Minibinder design against a Sphingomonadaceae tail assembly chaperone

A phenylalanine, with a tyrosine one helical turn away, marked a largely hydrophobic site on a tail assembly chaperone from Sphingomonadaceae, possibly one domain of the full protein. A 76-residue minibinder was modelled against it, making contact mainly through its third helix. All structures and outcomes here were computed, and none was confirmed by experiment.

Target sequence: MGSLKDVVVKRETVKTAGGDFTVGPLTASDILAIYVAHRGGLQSIFDAYKSGKDPAGIIIDIIATFPDIAAEVIARAADGDECDEATITTARTLDFGAQLDAIEKVGALTVSSVGGLGNLAALVERLAGSLNATMAQQESLSPDGSKTSASSAPSS

Starting binder: SSIAVEAAEAMDEVIENTDDPEEAEEKLEEIAEEAIEEIEEEAEEEEEDEEEILEEPFIVVLANLFAILRIRRRRS

A model of the two together, with the target as the first chain:
């Protein structure tokens, strides 16, 4: 068994009052998509917890204050490419304990799948670099070069 | 490597090599704080005020979140 299609991605079971489901790791594209879709909420959370904050409180705040973020994390981890608005709606309706359990499992699976925090950070930086390069190409088609010559704003 | 990646690698080492949970968490928070300060100093010197997707400080906070959760889960 050496084929990529035969590789089994690790998943964990989340038990709920309404039934059980499994979650897997988020892909790098999932992380990017969630960040883009929920940028303001994530930025607010991270600003509140920047340096010295209790990480367990971050997860609870996501569920309590930004339920759409919690729902999308769970939905993407559960259904992968099949995730749609119905999946996200279902994830939002899960009880608090199930949501907390799911998010903690998704986080652990995601870090493990990439081989540690250093690898995760490097992957995310490569994605950010690719997105910034794409945005720079789009801006060079539209705006004058003054934004790029300023360079203090790496939007280019 | 970038500052954020180096910080995350240092966090991996703390997790692996520091057995005392309070000591490990203190080191993790220190790594995150120093990394964020260094990133923000470089950004201010370059006058990078515009929003960027997945900015380096957010990567450091994310890494710190998972590092501390991993330390706490090992003790459960």
């Amino acid at each position: 068994m050496g084929s990529l299609k035969d590789v089994v991605v690790k998943r964990e079971t989340v038990k709920t009052a309404g039934g059980d489901f499994t979650v897997g790791p988020l892909t790098a594209s999932d992380i990017l998509a969630i960040y883009v879709a929920h940028r303001g909420g994530l930025q607010s959370i991270f600003d509140a917890y920047k340096s010295g904050k209790d990480p367990a409180g971050i997860i609870i705040d996501i569920i309590a204050t930004f339920p759409d973020i919690a729902a999308e994390v769970i939905a993407r981890a559960a259904d992968g490419d099949e995730c749609d608005e119905a999946t996200i709606t279902t994830a939002r309706t899960l009880d608090f304990g199930a949501q907390l359990d799911a998010i903690e499992k998704v986080g652990a699976l995601t870090v493990s799948s990439v081989g540690g925090l250093g690898n995760l950070a490097a992957l995310v930086e490569r994605l950010a670099g690719s997105l910034n390069a794409t945005m720079a190409q789009q801006e060079s088609l539209s705006p004058d070069g003054s934004k790029t010559s300023a360079s203090s704003a790496p939007s280019s | 490597s970038s500052i954020a990646v180096e910080a995350a690698e240092a966090m991996d080492e703390v997790i692996e090599n520091t057995d005392d949970p309070e000591e490990a968490e203190e080191k993790l928070e220190e790594i995150a704080e120093e990394a964020i300060e260094e990133i923000e100093e470089e950004a201010e010197e370059e006058e990078e005020d515009e929003e960027e997707i997945l900015e380096e400080p957010f990567i450091v906070v994310l890494a710190n979140l998972f590092a501390i959760l991993r330390i706490r889960r090992r003790r459960s």

Each design was made from the best one so far, the incumbent, and compared with it. All replacements were in the binder.

1. S2H/N64H was predicted to bind more tightly and became the incumbent. Asn64, on the third helix, had only grazed target Pro55, whereas His64 lay against Pro55 and Tyr49 and hydrogen-bonded to the tyrosine. A ring with polar atoms plausibly suited this spot. Near the binder's N-terminus, His2 gave up the serine's hydrogen bond to target Glu125.

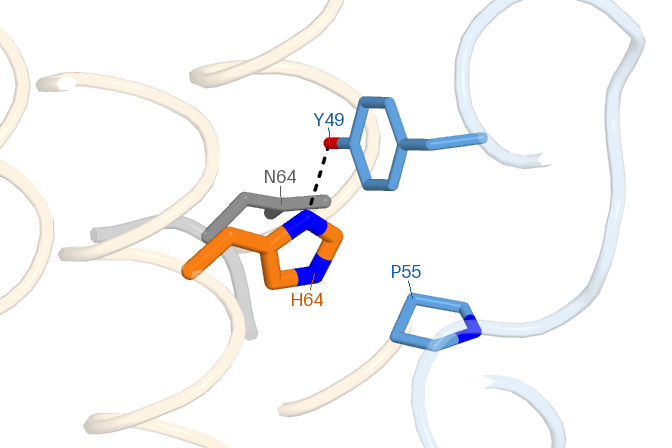
N64H beside Tyr49 and Pro55, with the old side chain in gray, the new one in orange and target residues in blue. Each close-up shows one of several predicted models, with close polar atoms joined by dashes; the text goes by what most predictions agree on, which may be fewer bonds.

2. With E51R/F58L, predicted affinity fell, and the incumbent stayed. Phe58 had rested on target Tyr35, Gln43 and Phe46, but the smaller Leu58 reached only Leu42. Losing the aromatic contacts was a likely cost, although binder Ile53 also let go of target Leu131 and Asn132. Position 51 hardly met the target in either form.

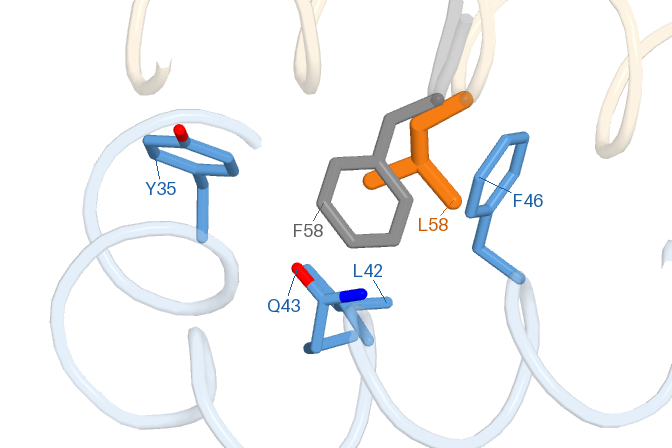
F58L with target Tyr35, Leu42, Gln43 and Phe46.

3. V61F/R73V was computed to be favorable, and both replacements were carried forward. Phe61 kept the valine's contacts with target Phe46 and Tyr49 and extended to Ile45 and Ile58, apparently filling a hydrophobic recess more fully. Near the end of the helix, Val73 gave up the arginine's salt bridge to target Glu12, kept Ala108 and added Glu104. Either replacement could have contributed.

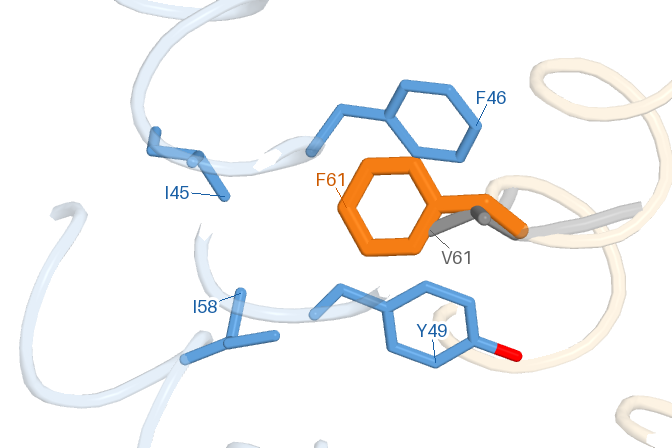
V61F with target Ile45, Phe46, Tyr49 and Ile58.

4. D49F/I68Y left predicted affinity about the same and was not kept. Binder position 49, in a loop, had no lasting target contact before or after. Tyr68 retained the isoleucine's contacts with target Pro55 and Ile59 and added Ala56, so there seemed to be room for a ring but little reward for it.

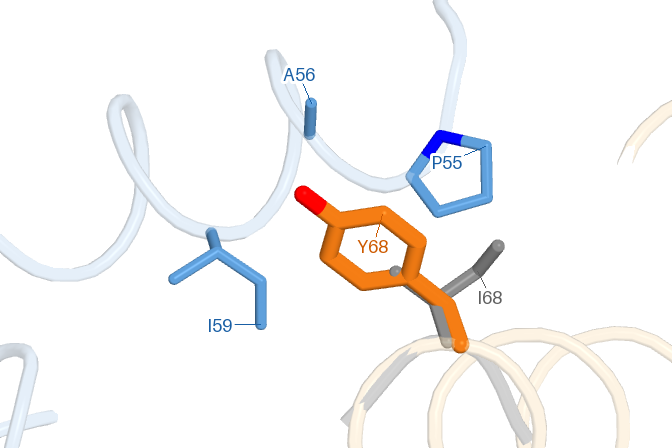
I68Y with target Pro55, Ala56 and Ile59.

5. E52D/I59L was predicted to bind about as tightly as the incumbent, which remained. Asp52 hydrogen-bonded to target Asn132, which the glutamate had only brushed. Binder Leu59 added target Val124 to the isoleucine's contacts with Ala121 and Glu125. These additions brought no clear net benefit.

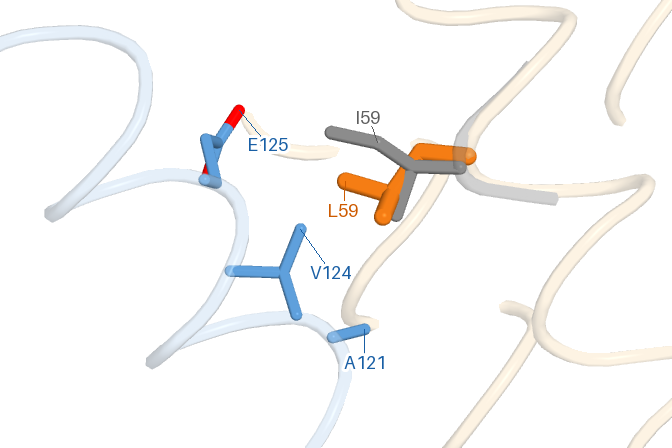
I59L with target Ala121, Val124 and Glu125.

6. L65E/F66N was computed to be strongly unfavorable and was discarded. The variant could not be placed reliably on the target. In the incumbent, Leu65 had covered target Pro55 and Ile58, while Phe66 sat against Gly107, Thr110, Val111 and Leu120. A charge and a polar amide probably could not replace those nonpolar side chains in the middle of the interface.

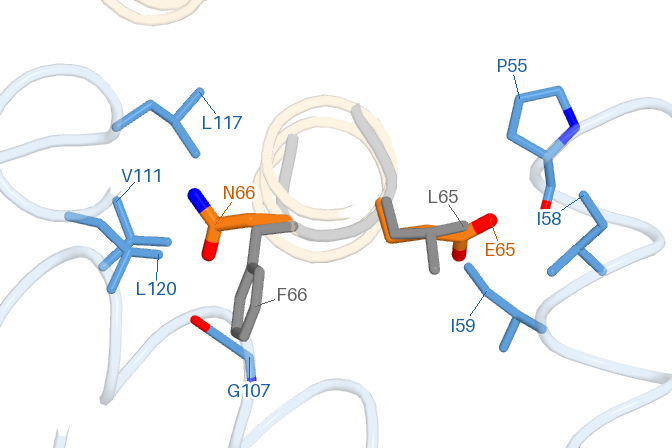
L65E/F66N laid onto the earlier design's pose, with target Pro55, Ile58, Ile59, Gly107, Val111, Leu117 and Leu120.

7. Predicted affinity fell sharply with A8P/F66Y, which was dropped. Again no dependable binding mode emerged. Ala8 had touched target Leu117 from the first helix, which proline could have distorted. Tyrosine added a hydroxyl that may have found neither room nor a partner where Phe66 had fitted. Either explanation, or both, could have applied.

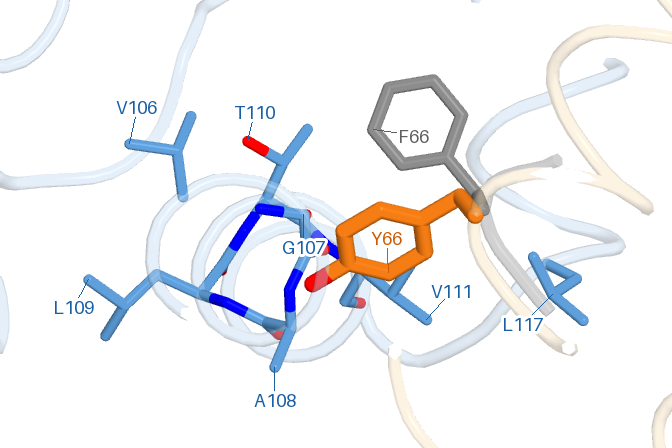
F66Y laid onto the earlier design's pose, with target Gly107, Thr110, Val111 and Leu117 among its neighbors.

8. I59H/R72H made no appreciable difference to predicted affinity, so the incumbent stood. Binder His59 traded target Ala121 for Val124 and stayed against Glu125. His72 kept the arginine's contact with target Glu104 and added a hydrogen bond to it. Elsewhere, the salt bridge from binder Glu40 to target Lys50 disappeared.

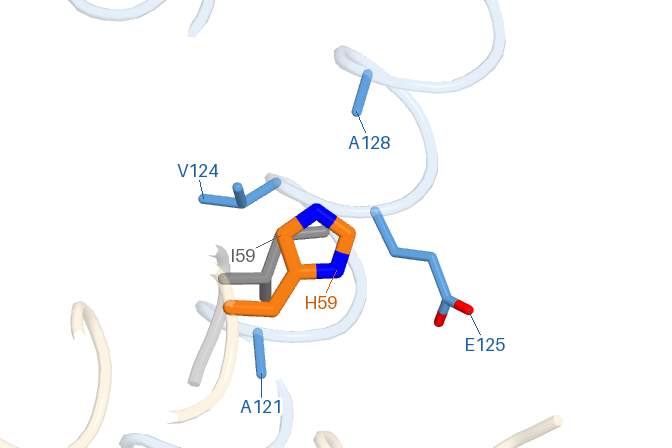
I59H with target Ala121, Val124, Glu125 and Ala128.

9. Predicted affinity rose with P57K/A63I, which became the new incumbent. Ala63 had scarcely reached target Leu117, while Ile63 nestled against Leu117, Leu120 and Ala121, a nonpolar patch suited to a larger hydrocarbon side chain. Lys57 leaned on target Phe46, which the proline had only skimmed, and removing proline may also have steadied the third helix. Binder Glu55 gained contact with target Ala128 and a hydrogen bond to Asn132.

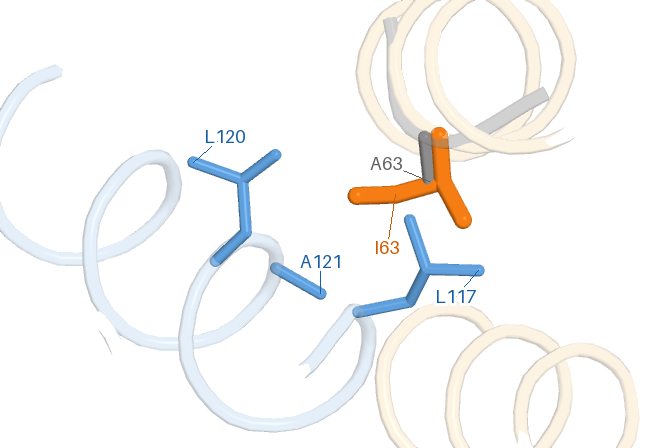
A63I with target Leu117, Leu120 and Ala121.

10. L54E/I59R was computed to be roughly neutral and was not adopted. Leu54 had lain just within reach of target Phe46 and Lys50, and Glu54 formed a salt bridge with that lysine. Binder Arg59 rested on target Val124 and Glu125 in place of Ala121 and Glu125. Position 59 had now accepted aliphatic, aromatic and charged residues, suggesting a partly exposed edge.

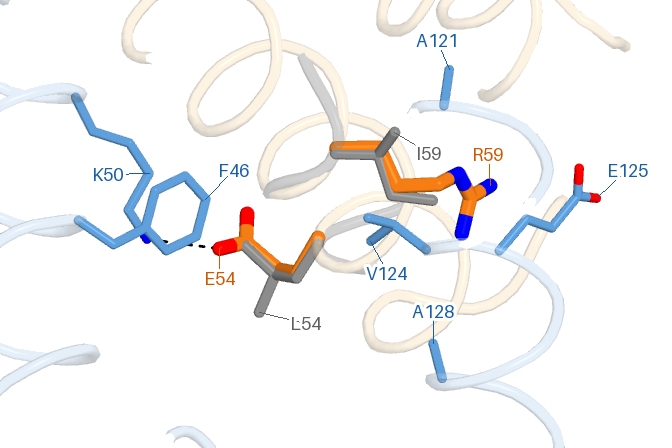
L54E/I59R with target Phe46, Lys50, Ala121, Val124, Glu125 and Ala128.

11. I63L/L69Y was predicted to bind much more weakly and was set aside. Leu63 kept target Leu117 and Ala121 but lost Leu120. Tyr69 stayed on target Ile59 and Glu104, hydrogen-bonding to the latter, but lost the leucine's contacts with Ile103 and Gly107. Binder Phe58 and Leu65 also shed contacts, hinting that poorly matched shapes had unsettled the helix.

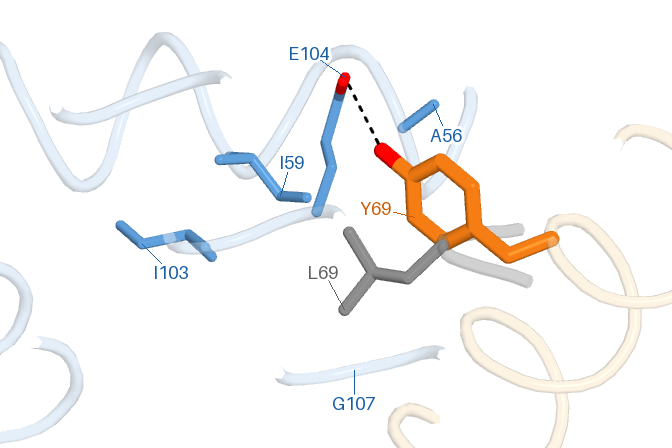
L69Y with target Ala56, Ile59, Ile103, Glu104 and Gly107.

12. A43E/I63A was computed to be unfavorable, leaving the incumbent in place. Position 43, on the second helix, made no sustained target contact as either residue. Ala63 withdrew from target Leu120 and Ala121 and barely reached Leu117. Uncovering that patch was the likelier cause, consistent with the gain in design 9.

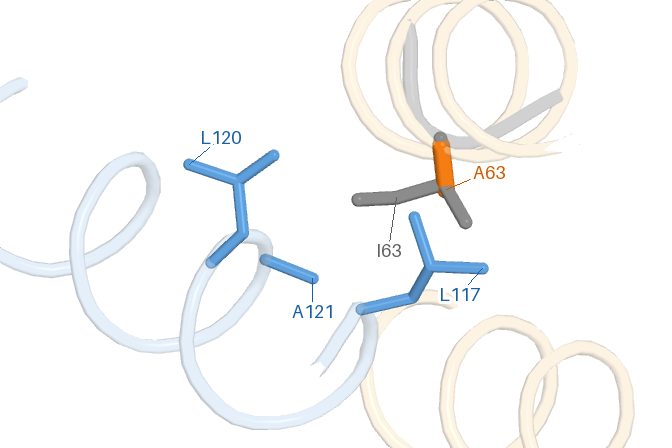
I63A with target Leu117, Leu120 and Ala121.

13. With A67E/S76M, predicted affinity fell steeply, and neither replacement was kept. Ala67 had been in slight contact with target Leu117, and the terminal Ser76 with Asp101. The variant's placement was too uncertain for new contacts to be read. A bulky charge beside Leu117 may have been disruptive, but the sparse original contacts did not explain so large a loss.

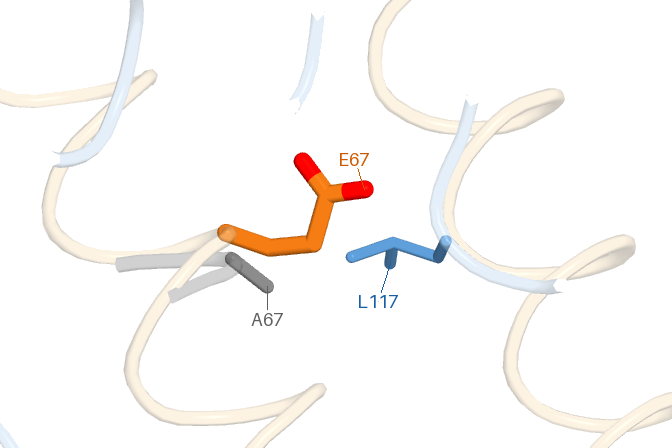
A67E beside target Leu117.

14. L65G/R70Q was predicted to bind far more weakly and was not carried forward. Gly65 lost the leucine's hold on target Pro55 and Ile58, and glycine also tends to loosen helices. Arg70 had lain along target Ala108 and Val111, presumably using its long aliphatic stem, while the shorter Gln70 only brushed Val111 and Leu117. Binder Phe58 and Phe61 both came away from target Phe46.

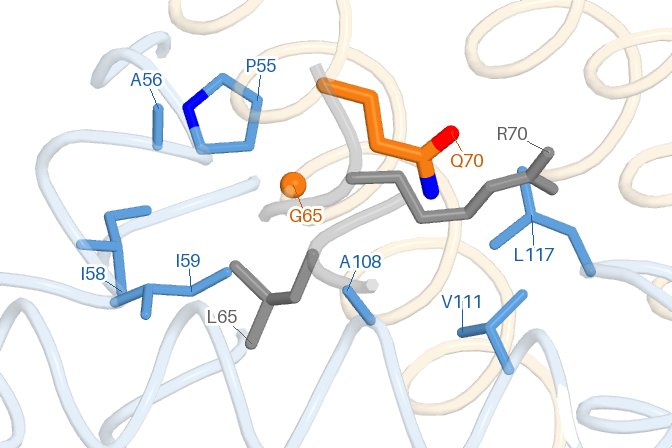
L65G/R70Q with target Pro55, Ala56, Ile58, Ile59, Ala108, Val111 and Leu117.

15. F66W/V73L was computed to be highly unfavorable, and the incumbent held. Trp66 kept target Gly107, Val111 and Leu120 but lost Thr110. Leu73 kept target Lys105 and Ala108 but lost Glu104. Binder Ile68 and Leu69 lost contact with target Pro55 and Gly107, respectively, suggesting that the added bulk had nudged this end of the helix outward.

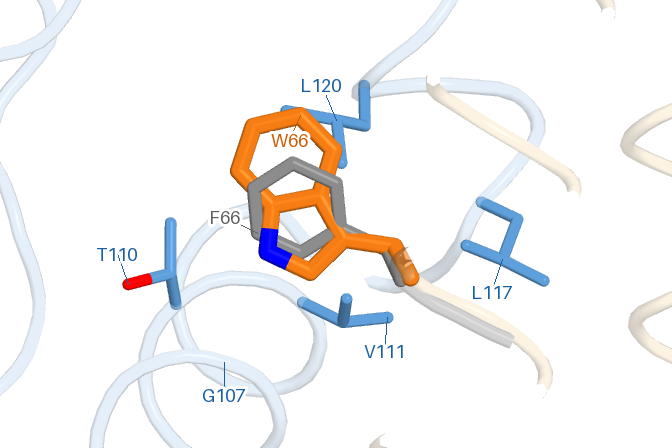
F66W with target Gly107, Thr110, Val111, Leu117 and Leu120.

16. D12N/F61I brought a large fall in predicted affinity and was discarded. From the first helix, Asp12 had rested on target Gly116 and Leu117 and hydrogen-bonded to the backbone of Leu117 and Gly118. Asn12 kept only the bond to Leu117, perhaps because a neutral amide caps the start of a helix less well than a carboxylate. Ile61, like the earlier valine, touched target Phe46 and Tyr49 but missed Ile45 and Ile58.

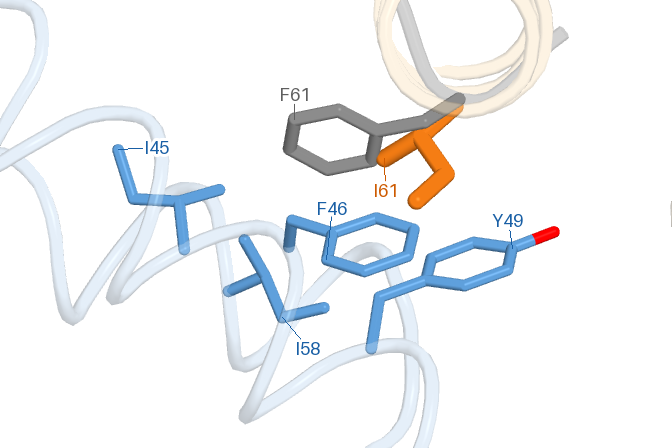
F61I with target Ile45, Phe46, Tyr49 and Ile58.

Design 9 was the best overall, carrying S2H/P57K/V61F/A63I/N64H/R73V. It was predicted to bind much more tightly than the starting binder, with a confidently modelled interface.

Final binder: SHIAVEAAEAMDEVIENTDDPEEAEEKLEEIAEEAIEEIEEEAEEEEEDEEEILEEKFIVFLIHLFAILRIRVRRS

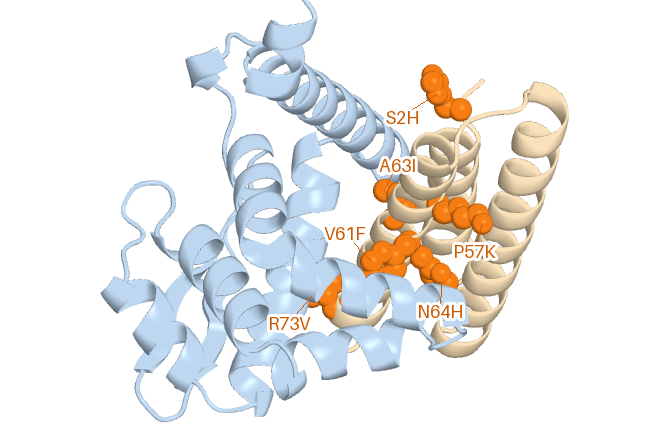
The final complex, with the target in pale blue, the binder in pale orange and side chains that differ from the start as orange spheres.

The predictions favored a third helix with a closely fitted hydrophobic face, though paired replacements left each position's role an inference. The preferred aromatics were Phe58 against target Tyr35 and Phe46, Phe61 among Ile45, Phe46, Tyr49 and Ile58, and Phe66 over Gly107, Thr110, Val111 and Leu120. Aliphatic residues filled the rest: Ile63 on target Leu117, Leu120 and Ala121, Leu65 on Pro55 and Ile58, and Leu69 on Ile59, Ile103 and Gly107.

Around that core, the favored designs had His64 bonded to target Tyr49, Asp12 capping the backbone at Leu117 and Gly118, Lys57 on Phe46, and Arg70 and Val73 near Ala108. Binder positions 59, 68 and 72 tolerated the changes tried, and extra polar contacts at the rim brought no clear predicted gain. The predictions argued against smaller side chains at binder positions 58, 61, 63 and 65, charge at 65 or 67, tyrosine at 69, proline in the first helix, and a polar or larger substitute for Phe66.